# A Nanobody Against the Protein Component of Ribonuclease P

The target is the protein component of ribonuclease P, the enzyme that trims precursor transfer RNAs, from a Chloroflexota bacterium.

Target sequence: MQRHQRLRHRRDFAAVYGSGRSYARGPLALRIRSNPETNTPRYGFAVGKRLGGAVVRNRIKRRLRESARASGADGRVDIVVIARNGSQIASFIELRDGLLTLLARAGLLAGENE

The site spans a strand bearing Arg21, Tyr23 and Arg25, a helical stretch from Arg96 to Ala106, and the tail that follows, ending at Glu114. The binder is a nanobody of 125 residues, whose loops CDR1, CDR2 and CDR3 face this surface.

Starting design: QVQLQESGGGTVQPGGSLKLSCSAAPEIWDKIVSNGWFRQAPGQEREFVAGIKVADGRTYYADSVKGRFTISRDNAMNAVYLQMNSVKAEDTAVYYCAARAVVFTPRGYRFYYYWGQGTQVTVSS

This is the structural model for those sequences.
């Protein structure tokens, strides 16, 4: 994931948590806040300690970052991707499809009708 | 097999009310990004009636039904409704529900339209 696509500061995370819209499904949730200062989505990833040790949590983060990078999501938004119970045992494809579903429900996926 | 199913059609008096329901299969519900109602009268092309976007709940209506019809979603029931008030003879048609949903492929995703089979609404004295 490119550096300009990341939320890096605590205040940016706090702003998303404080006023963001929420979408949740199974092992994932999103908090999304409009940000006119960005031209493309910026991502933060929240993977709590209840999901496992550092190896497990880093694997979840890595999979979610790759899925977000590959999603093609668009919009002037800050997004926090939240891992929930079940994400530690989900397959890569299950996490990817879950993230894509939430991004679609949030109106952030542009696509062609087929 | 059946992903969307309409119910609630029937005969109603002019000026009366009728509520149509569209039940969505659980496997597509969470993937729906917008829902709509369309109708087709004999000898006419299918026309848009009402739509709703999942992301923000914004609704859209054909001019011929504005102020009389209301579209809504019920997440608990996996259902979409069309409340038809102050119905007129020209509202007589087969009503179809439709959903635009994300569909996954091995390499990504695309959007697909699902259609119900239709339910007849007849407005008669």
């Amino acid at each position: 994931m490119q550096r300009h696509q990341r939320l890096r500061h605590r205040r940016d995370f706090a702003a998303v948590y404080g006023s963001g819209r929420s979408y949740a499904r199974g092992p994932l949730a999103l908090r999304i806040r409009s940000n006119p200062e960005t031209n493309t989505p910026r991502y933060g990833f929240a993977v709590g300690k209840r999901l496992g040790g550092a190896v497990v949590r880093n694997r979840i983060k890595r999979r979610l970052r790759e899925s977000a990078r590959a999603s093609g999501a668009d919009g002037r938004v800050d997004i926090v991707v939240i891992a929930r119970n079940g994400s530690q045992i989900a397959s890569f494809i299950e996490l990817r499809d879950g993230l894509l579903t939430l991004l679609a429900r949030a109106g952030l996926l542009a696509g062609e009708n087929e | 097999q059946v992903q969307l199913q309409e119910s609630g059609g029937g005969t109603v008096q002019p000026g009366g009310s009728l509520k149509l329901s569209c039940s969505a299969a659980p496997e597509i519900w969470d993937k729906i990004v917008s829902n709509g109602w369309f109708r087709q009268a004999p000898g006419q092309e299918r026309e848009f009636v009402a739509g709703i976007k999942v992301a923000d709940g914004r609704t859209y209506y054909a001019d011929s039904v504005k102020g009389r019809f209301t579209i809504s979603r019920d997440n608990a029931m996996n259902a979409v409704y069309l409340q038809m008030n102050s119905v007129k003879a020209e509202d007589t048609a087969v009503y179809y529900c439709a959903a635009r949903a994300v569909v996954f492929t091995p390499r990504g995703y695309r959007f697909y339209y699902y259609w119900g089979q239709g339910t007849q609404v007849t407005v008669s004295s």

Both chains are numbered sequentially, without an antibody numbering scheme. Each mutant is made from, and compared with, the best design so far, called the baseline. All structures and effects on binding come from computation, not from measurement.

## 1. Positions 100 and 104

The mutant has serine in place of Arg100 and arginine in place of Phe104, both in CDR3. Arg100 hydrogen-bonds to the backbone of target Gly111 and rests against target Asn113; Phe104 covers target Asp97, Leu100 and Thr101.

Predicted affinity falls sharply, and no reliable complex emerges. Serine is probably too short to reach the tail, while arginine brings charge to a partly nonpolar patch. Either could be responsible.

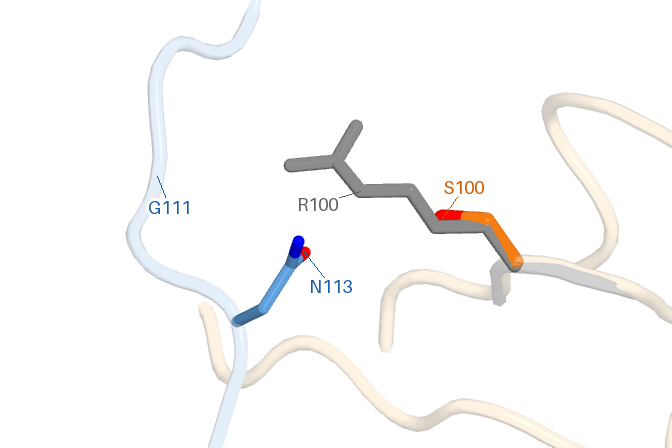
Serine in place of Arg100, overlaid on the baseline pose near target Gly111 and Asn113, with the old side chain gray, the new one orange and target residues blue. Each close-up shows one of several predicted models, with close polar atoms joined by dashes; the description keeps to bonds found in a majority of the models.

## 2. Positions 55 and 110

Glycine stands in place of Ala55 in CDR2, and lysine in place of Arg110 in CDR3. Ala55 lies against target Ala106, and its backbone hydrogen-bonds to target Tyr23 and Arg105. Arg110 grazes target Glu112.

Predicted affinity is about level, so the baseline stays. Gly55 only brushes target Tyr23 and Arg105, and Lys110 remains marginal. Binder Asp30 loses its salt bridge to target Arg25, but new backbone hydrogen bonds from binder Trp29 and Asp30 may compensate.

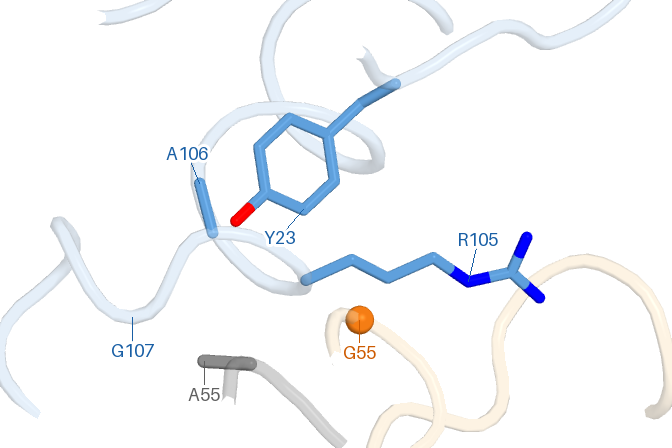
Glycine in place of Ala55, beside target Tyr23, Arg105 and Ala106.

## 3. Position 102

Threonine is put in place of Val102, a CDR3 residue that sits against target Ala104.

This mutant is predicted to bind far worse and has no dependable pose. The two side chains are nearly the same shape, but threonine trades a methyl for a hydroxyl. The likely cost is burying a polar group against alanine, whose side chain cannot accept a hydrogen bond.

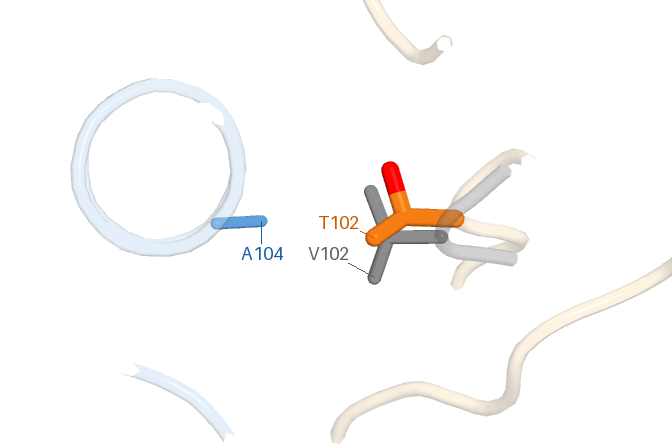
Threonine in place of Val102, next to target Ala104.

## 4. Position 30

The mutation is glutamate in place of Asp30, the CDR1 residue that leans on target Arg25 and forms a salt bridge with it.

Predicted affinity hardly moves, and aspartate stays. Glu30 keeps both contacts, and binder Lys31 is no longer close to the like charge of target Arg25. The flexible arginine can apparently meet an acid of either length.

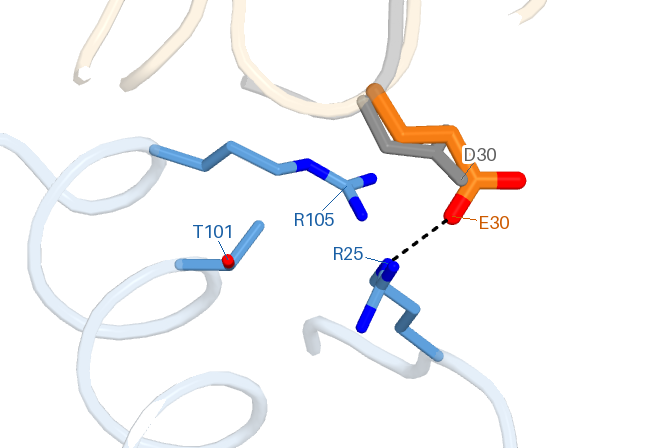
Glutamate in place of Asp30, with target Arg25, Thr101 and Arg105.

## 5. Positions 30 and 113

Glutamate in place of Asp30, the partner of target Arg25, is now combined with glutamine in place of Tyr113, a CDR3 residue that skims target Asn113.

The result is a steep fall in predicted affinity, with no credible pose. Since Glu30 alone is neutral, suspicion rests on Gln113 or the combination. So faint a contact does not explain the loss; the tyrosine ring may help support CDR3.

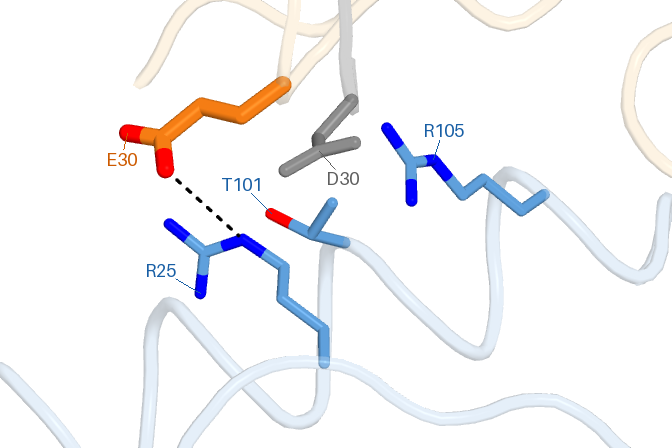
Glutamate in place of Asp30, shown near target Arg25 and Arg105.

## 6. Position 104

Here leucine is in place of Phe104, whose ring lies across target Asp97, Leu100 and Thr101.

Predicted affinity rises, and the mutant becomes the baseline. Leu104 keeps the contacts with target Asp97 and Leu100 but gives up Thr101, while the backbone of binder Thr105 gains a hydrogen bond to target Arg96. A smaller nonpolar side chain probably lets the loop settle closer to the helix.

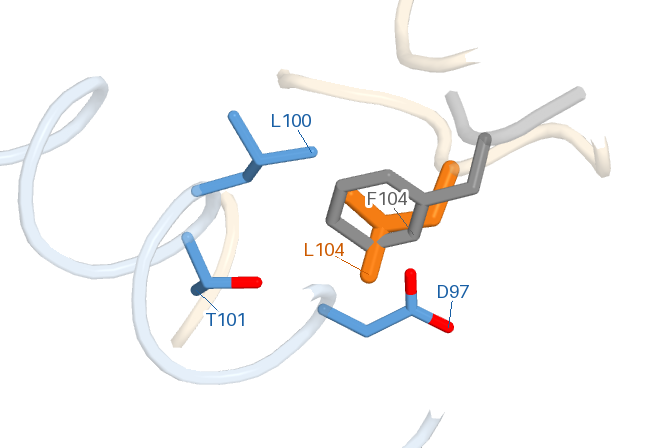
Leucine in place of Phe104, against target Asp97, Leu100 and Thr101.

## 7. Position 108

The mutant carries aspartate in place of Gly108, where CDR3 passes lightly over target Arg96 and Leu100.

It is predicted to bind much worse, and no trustworthy complex forms. Although an acid might pair with the arginine, there may be no room for a side chain, or the loop may need a backbone conformation that favors glycine.

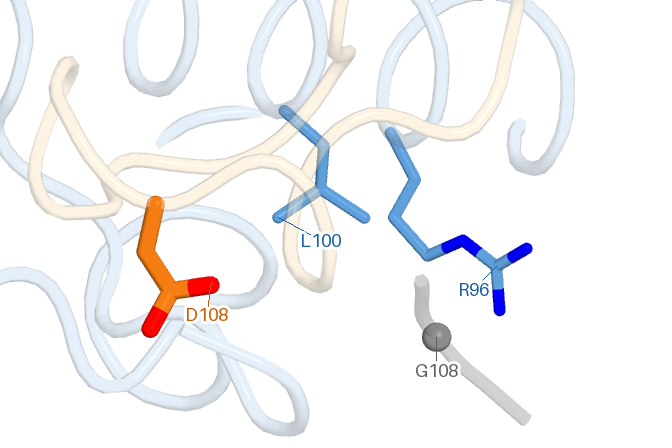
Aspartate in place of Gly108, overlaid on the baseline pose by target Arg96 and Leu100.

## 8. Positions 109 and 113

Histidine goes in place of Tyr109 and phenylalanine in place of Tyr113. In CDR3, Tyr109 rests on target Leu109 and hydrogen-bonds to the backbone of target Ala110. Tyr113 just reaches target Asn113 and Glu114.

Predicted affinity drops heavily, leaving the pose uncertain. The shorter, more polar histidine may be unable to supply both packing and hydrogen bond, though the hydroxyl lost at 113 could also matter.

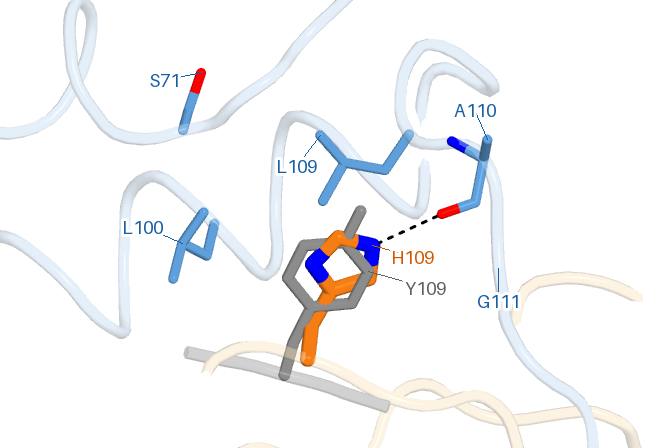
Histidine in place of Tyr109, near target Leu100, Leu109 and Ala110.

## 9. Positions 33 and 109

This mutant has tyrosine in place of Val33 and serine in place of Tyr109. Val33, in CDR1, touches target Ala104, while Tyr109 engages target Leu109 and Ala110.

Binding is predicted to be far worse, without a well-defined complex. A large ring at 33 may crowd the helix, and serine at 109 would leave a gap beside the leucine. The two effects cannot be separated.

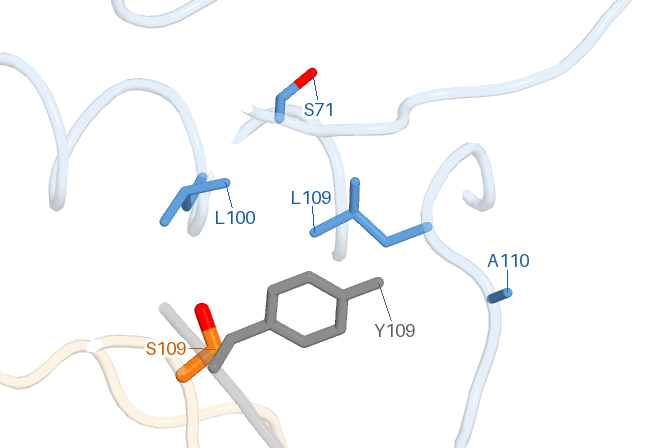
Serine in place of Tyr109, overlaid on the baseline pose with target Leu109 and Ala110.

## 10. Positions 30 and 109

Isoleucine in place of Asp30 accompanies serine in place of Tyr109. The old residues supply the salt bridge to target Arg25 and the contacts with target Leu109 and Ala110, respectively.

Predicted affinity falls a long way, and no convincing pose appears. Isoleucine cannot form the salt bridge. The repeated losses also suggest that Tyr109 matters, although each involves a second mutation.

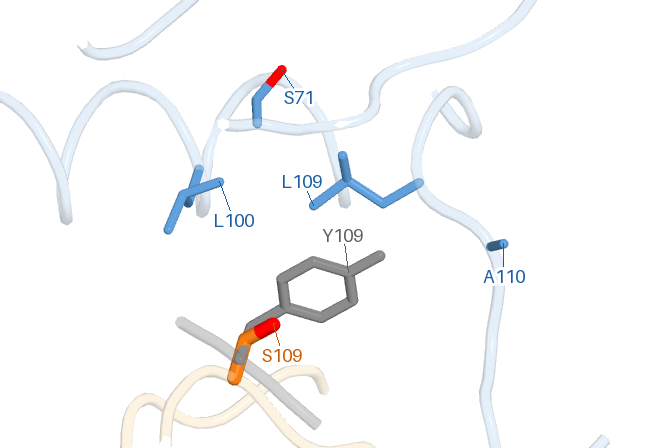
Serine in place of Tyr109, laid onto the baseline pose near target Leu100, Leu109 and Ala110.

## 11. Positions 106 and 111

CDR3 receives tryptophan in place of both Pro106 and Phe111. The backbone of Pro106 hydrogen-bonds to target Arg96, and Phe111 nestles among target Ala104, Leu109, Ala110 and Gly111.

The mutant is predicted to bind far worse, in a shifted pose. Trp106 makes no lasting contact. Trp111 hydrogen-bonds to the backbone of target Ala110 and lies on target Gly111 and Glu112, away from the helix. CDR1 gains contacts with target Arg105, but the salt bridge to target Arg25 and the backbone bonds to target Arg21 and Arg96 disappear. One or both rings are probably too bulky for the original fit.

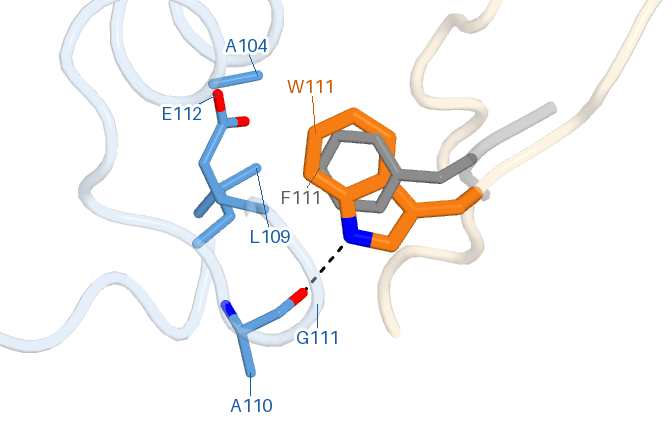
Tryptophan in place of Phe111, among target Ala104, Leu109, Ala110, Gly111 and Glu112.

## 12. Position 107

Glutamate is introduced in place of Arg107, a CDR3 residue in glancing contact with target Arg96.

Predicted affinity plunges, and the complex cannot be placed with confidence. The contacts offer no explanation, since simple charge pairing would favor an acid near arginine.

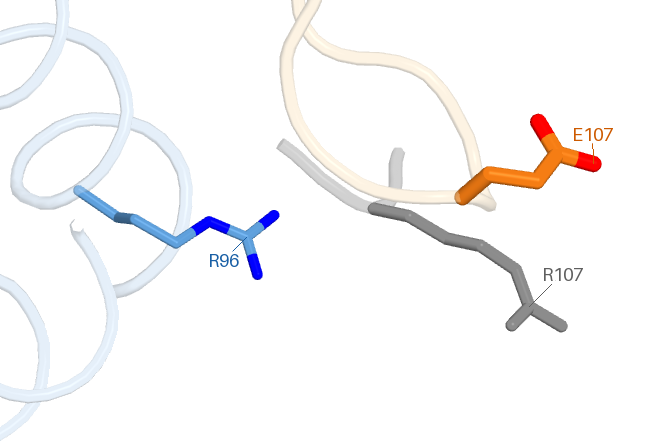
Glutamate in place of Arg107, beside target Arg96.

## 13. Positions 106 and 112

The mutations are glycine in place of Pro106 and lysine in place of Tyr112, both in CDR3. Pro106 holds target Arg96 through its backbone; Tyr112 has no persistent target contact.

This mutant is predicted to bind better and takes over as the baseline. Gly106 preserves the backbone hydrogen bond, Lys112 lies against target Glu114, and binder Val102 now also reaches target Thr101. Glycine may relax the turn, and lysine may suit the acidic tail, but neither can be credited alone.

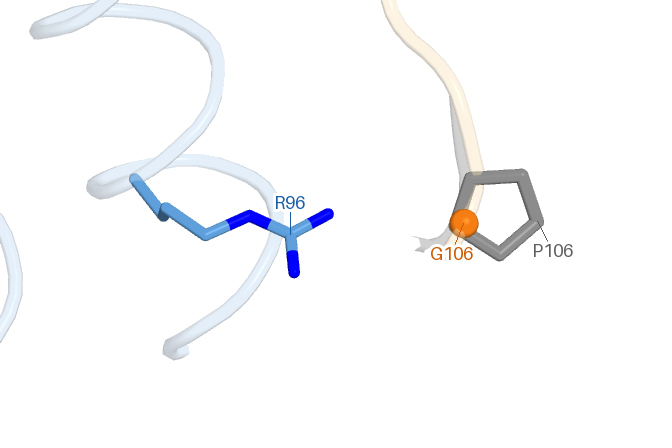
Glycine in place of Pro106, next to target Arg96.

## 14. Position 105

The mutant has glutamate in place of Thr105, whose backbone in CDR3 hydrogen-bonds to target Arg96.

Predicted affinity falls, and threonine stays. Glu105 makes no sustained target contact. Binder Arg100 also loses a hydrogen bond to target Asn113, and binder Val102 and Tyr109 lose packing on target Thr101 and Ala110, respectively. These scattered losses suggest that threonine helps set the shape of the loop.

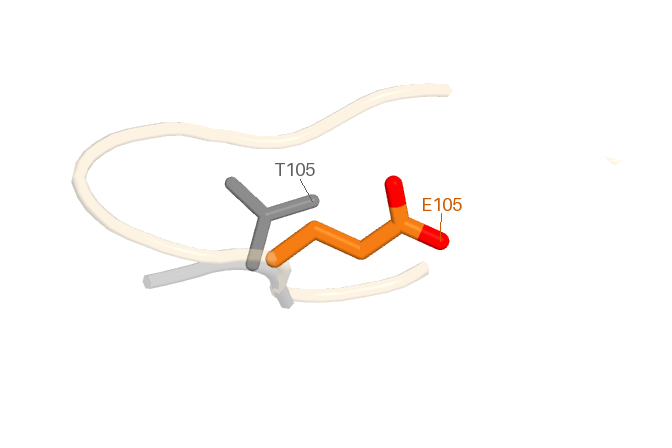
Glutamate in place of Thr105, with no target residue near enough to be drawn.

## 15. Positions 57 and 102

Aspartate in place of Gly57 is paired with isoleucine in place of Val102. Gly57, in CDR2, has no consistent target contact, while Val102 touches target Thr101 and Ala104.

Predicted affinity rises, and both mutations enter the baseline. Ile102 adds target Leu100 to its contacts, and Asp57 comes just within reach of target Arg21. Binder Tyr109 and Phe111 lose packing on target Ala110 and Leu109, respectively. Fuller nonpolar packing at 102 would fit the earlier result with threonine, but attraction between the new acid and the arginine may also contribute.

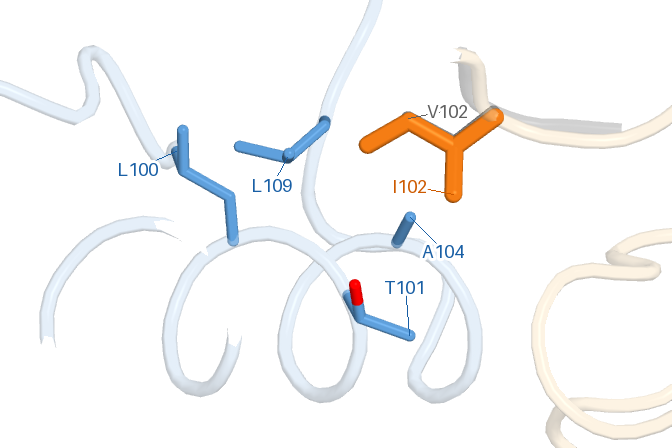
Isoleucine in place of Val102, against target Leu100, Thr101 and Ala104.

## 16. Positions 107 and 109

Asparagine stands in place of Arg107 and arginine in place of Tyr109. Arg107 brushes target Arg96; Tyr109 lies on target Leu100 and Leu109 and hydrogen-bonds to the backbone of target Ala110.

The mutant is predicted to bind much worse, with no reliable pose. A charged group is probably a poor substitute for a ring between leucines, but removing Arg107 may be enough by itself.

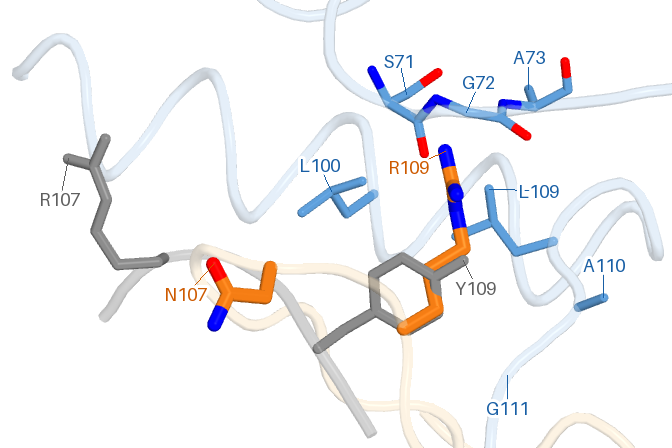
Arginine in place of Tyr109 and asparagine in place of Arg107, overlaid on the baseline pose near target Leu100, Leu109 and Ala110.

## What the target wants

The best design is mutant 15, which carries Asp57, Ile102, Leu104, Gly106 and Lys112. It is predicted to bind far better than the starting design, and its interface is modelled with confidence.

Final design: QVQLQESGGGTVQPGGSLKLSCSAAPEIWDKIVSNGWFRQAPGQEREFVAGIKVADDRTYYADSVKGRFTISRDNAMNAVYLQMNSVKAEDTAVYYCAARAIVLTGRGYRFKYYWGQGTQVTVSS

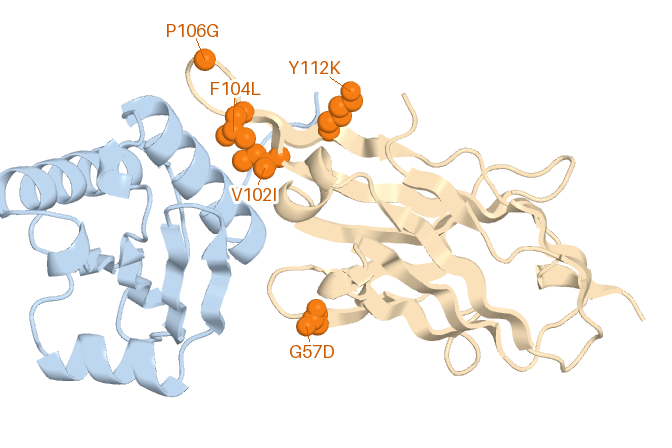
The whole final complex, with the target pale blue, the binder pale orange and the side chains that differ from the start as orange spheres.

The predictions favor a closely fitted nonpolar core over target Leu100, Ala104 and Leu109. In the binder, that means valine at 33, a branched hydrocarbon such as isoleucine at 102, leucine over phenylalanine at 104, and phenylalanine at 111. Tyr109, which both packs and hydrogen-bonds, appears worth keeping, though it is never changed alone.

Around this core, the favored binder offers an acid of either length at 30 for target Arg25, and the backbone of Ala55 for target Arg21, Tyr23 and Arg105. The backbones of Thr105 and Gly106 hold target Arg96. Binder Arg100, Arg110 and Lys112 line the acidic tail, with Arg110 forming a salt bridge to target Glu112.

The predictions argue against a hydroxyl at 102, against acids at 105, 107 or 108 despite the nearby arginine, and against tryptophans at 106 and 111 together. They also favor keeping binder Arg107, Gly108 and Tyr113, whose light contacts appear to understate their importance.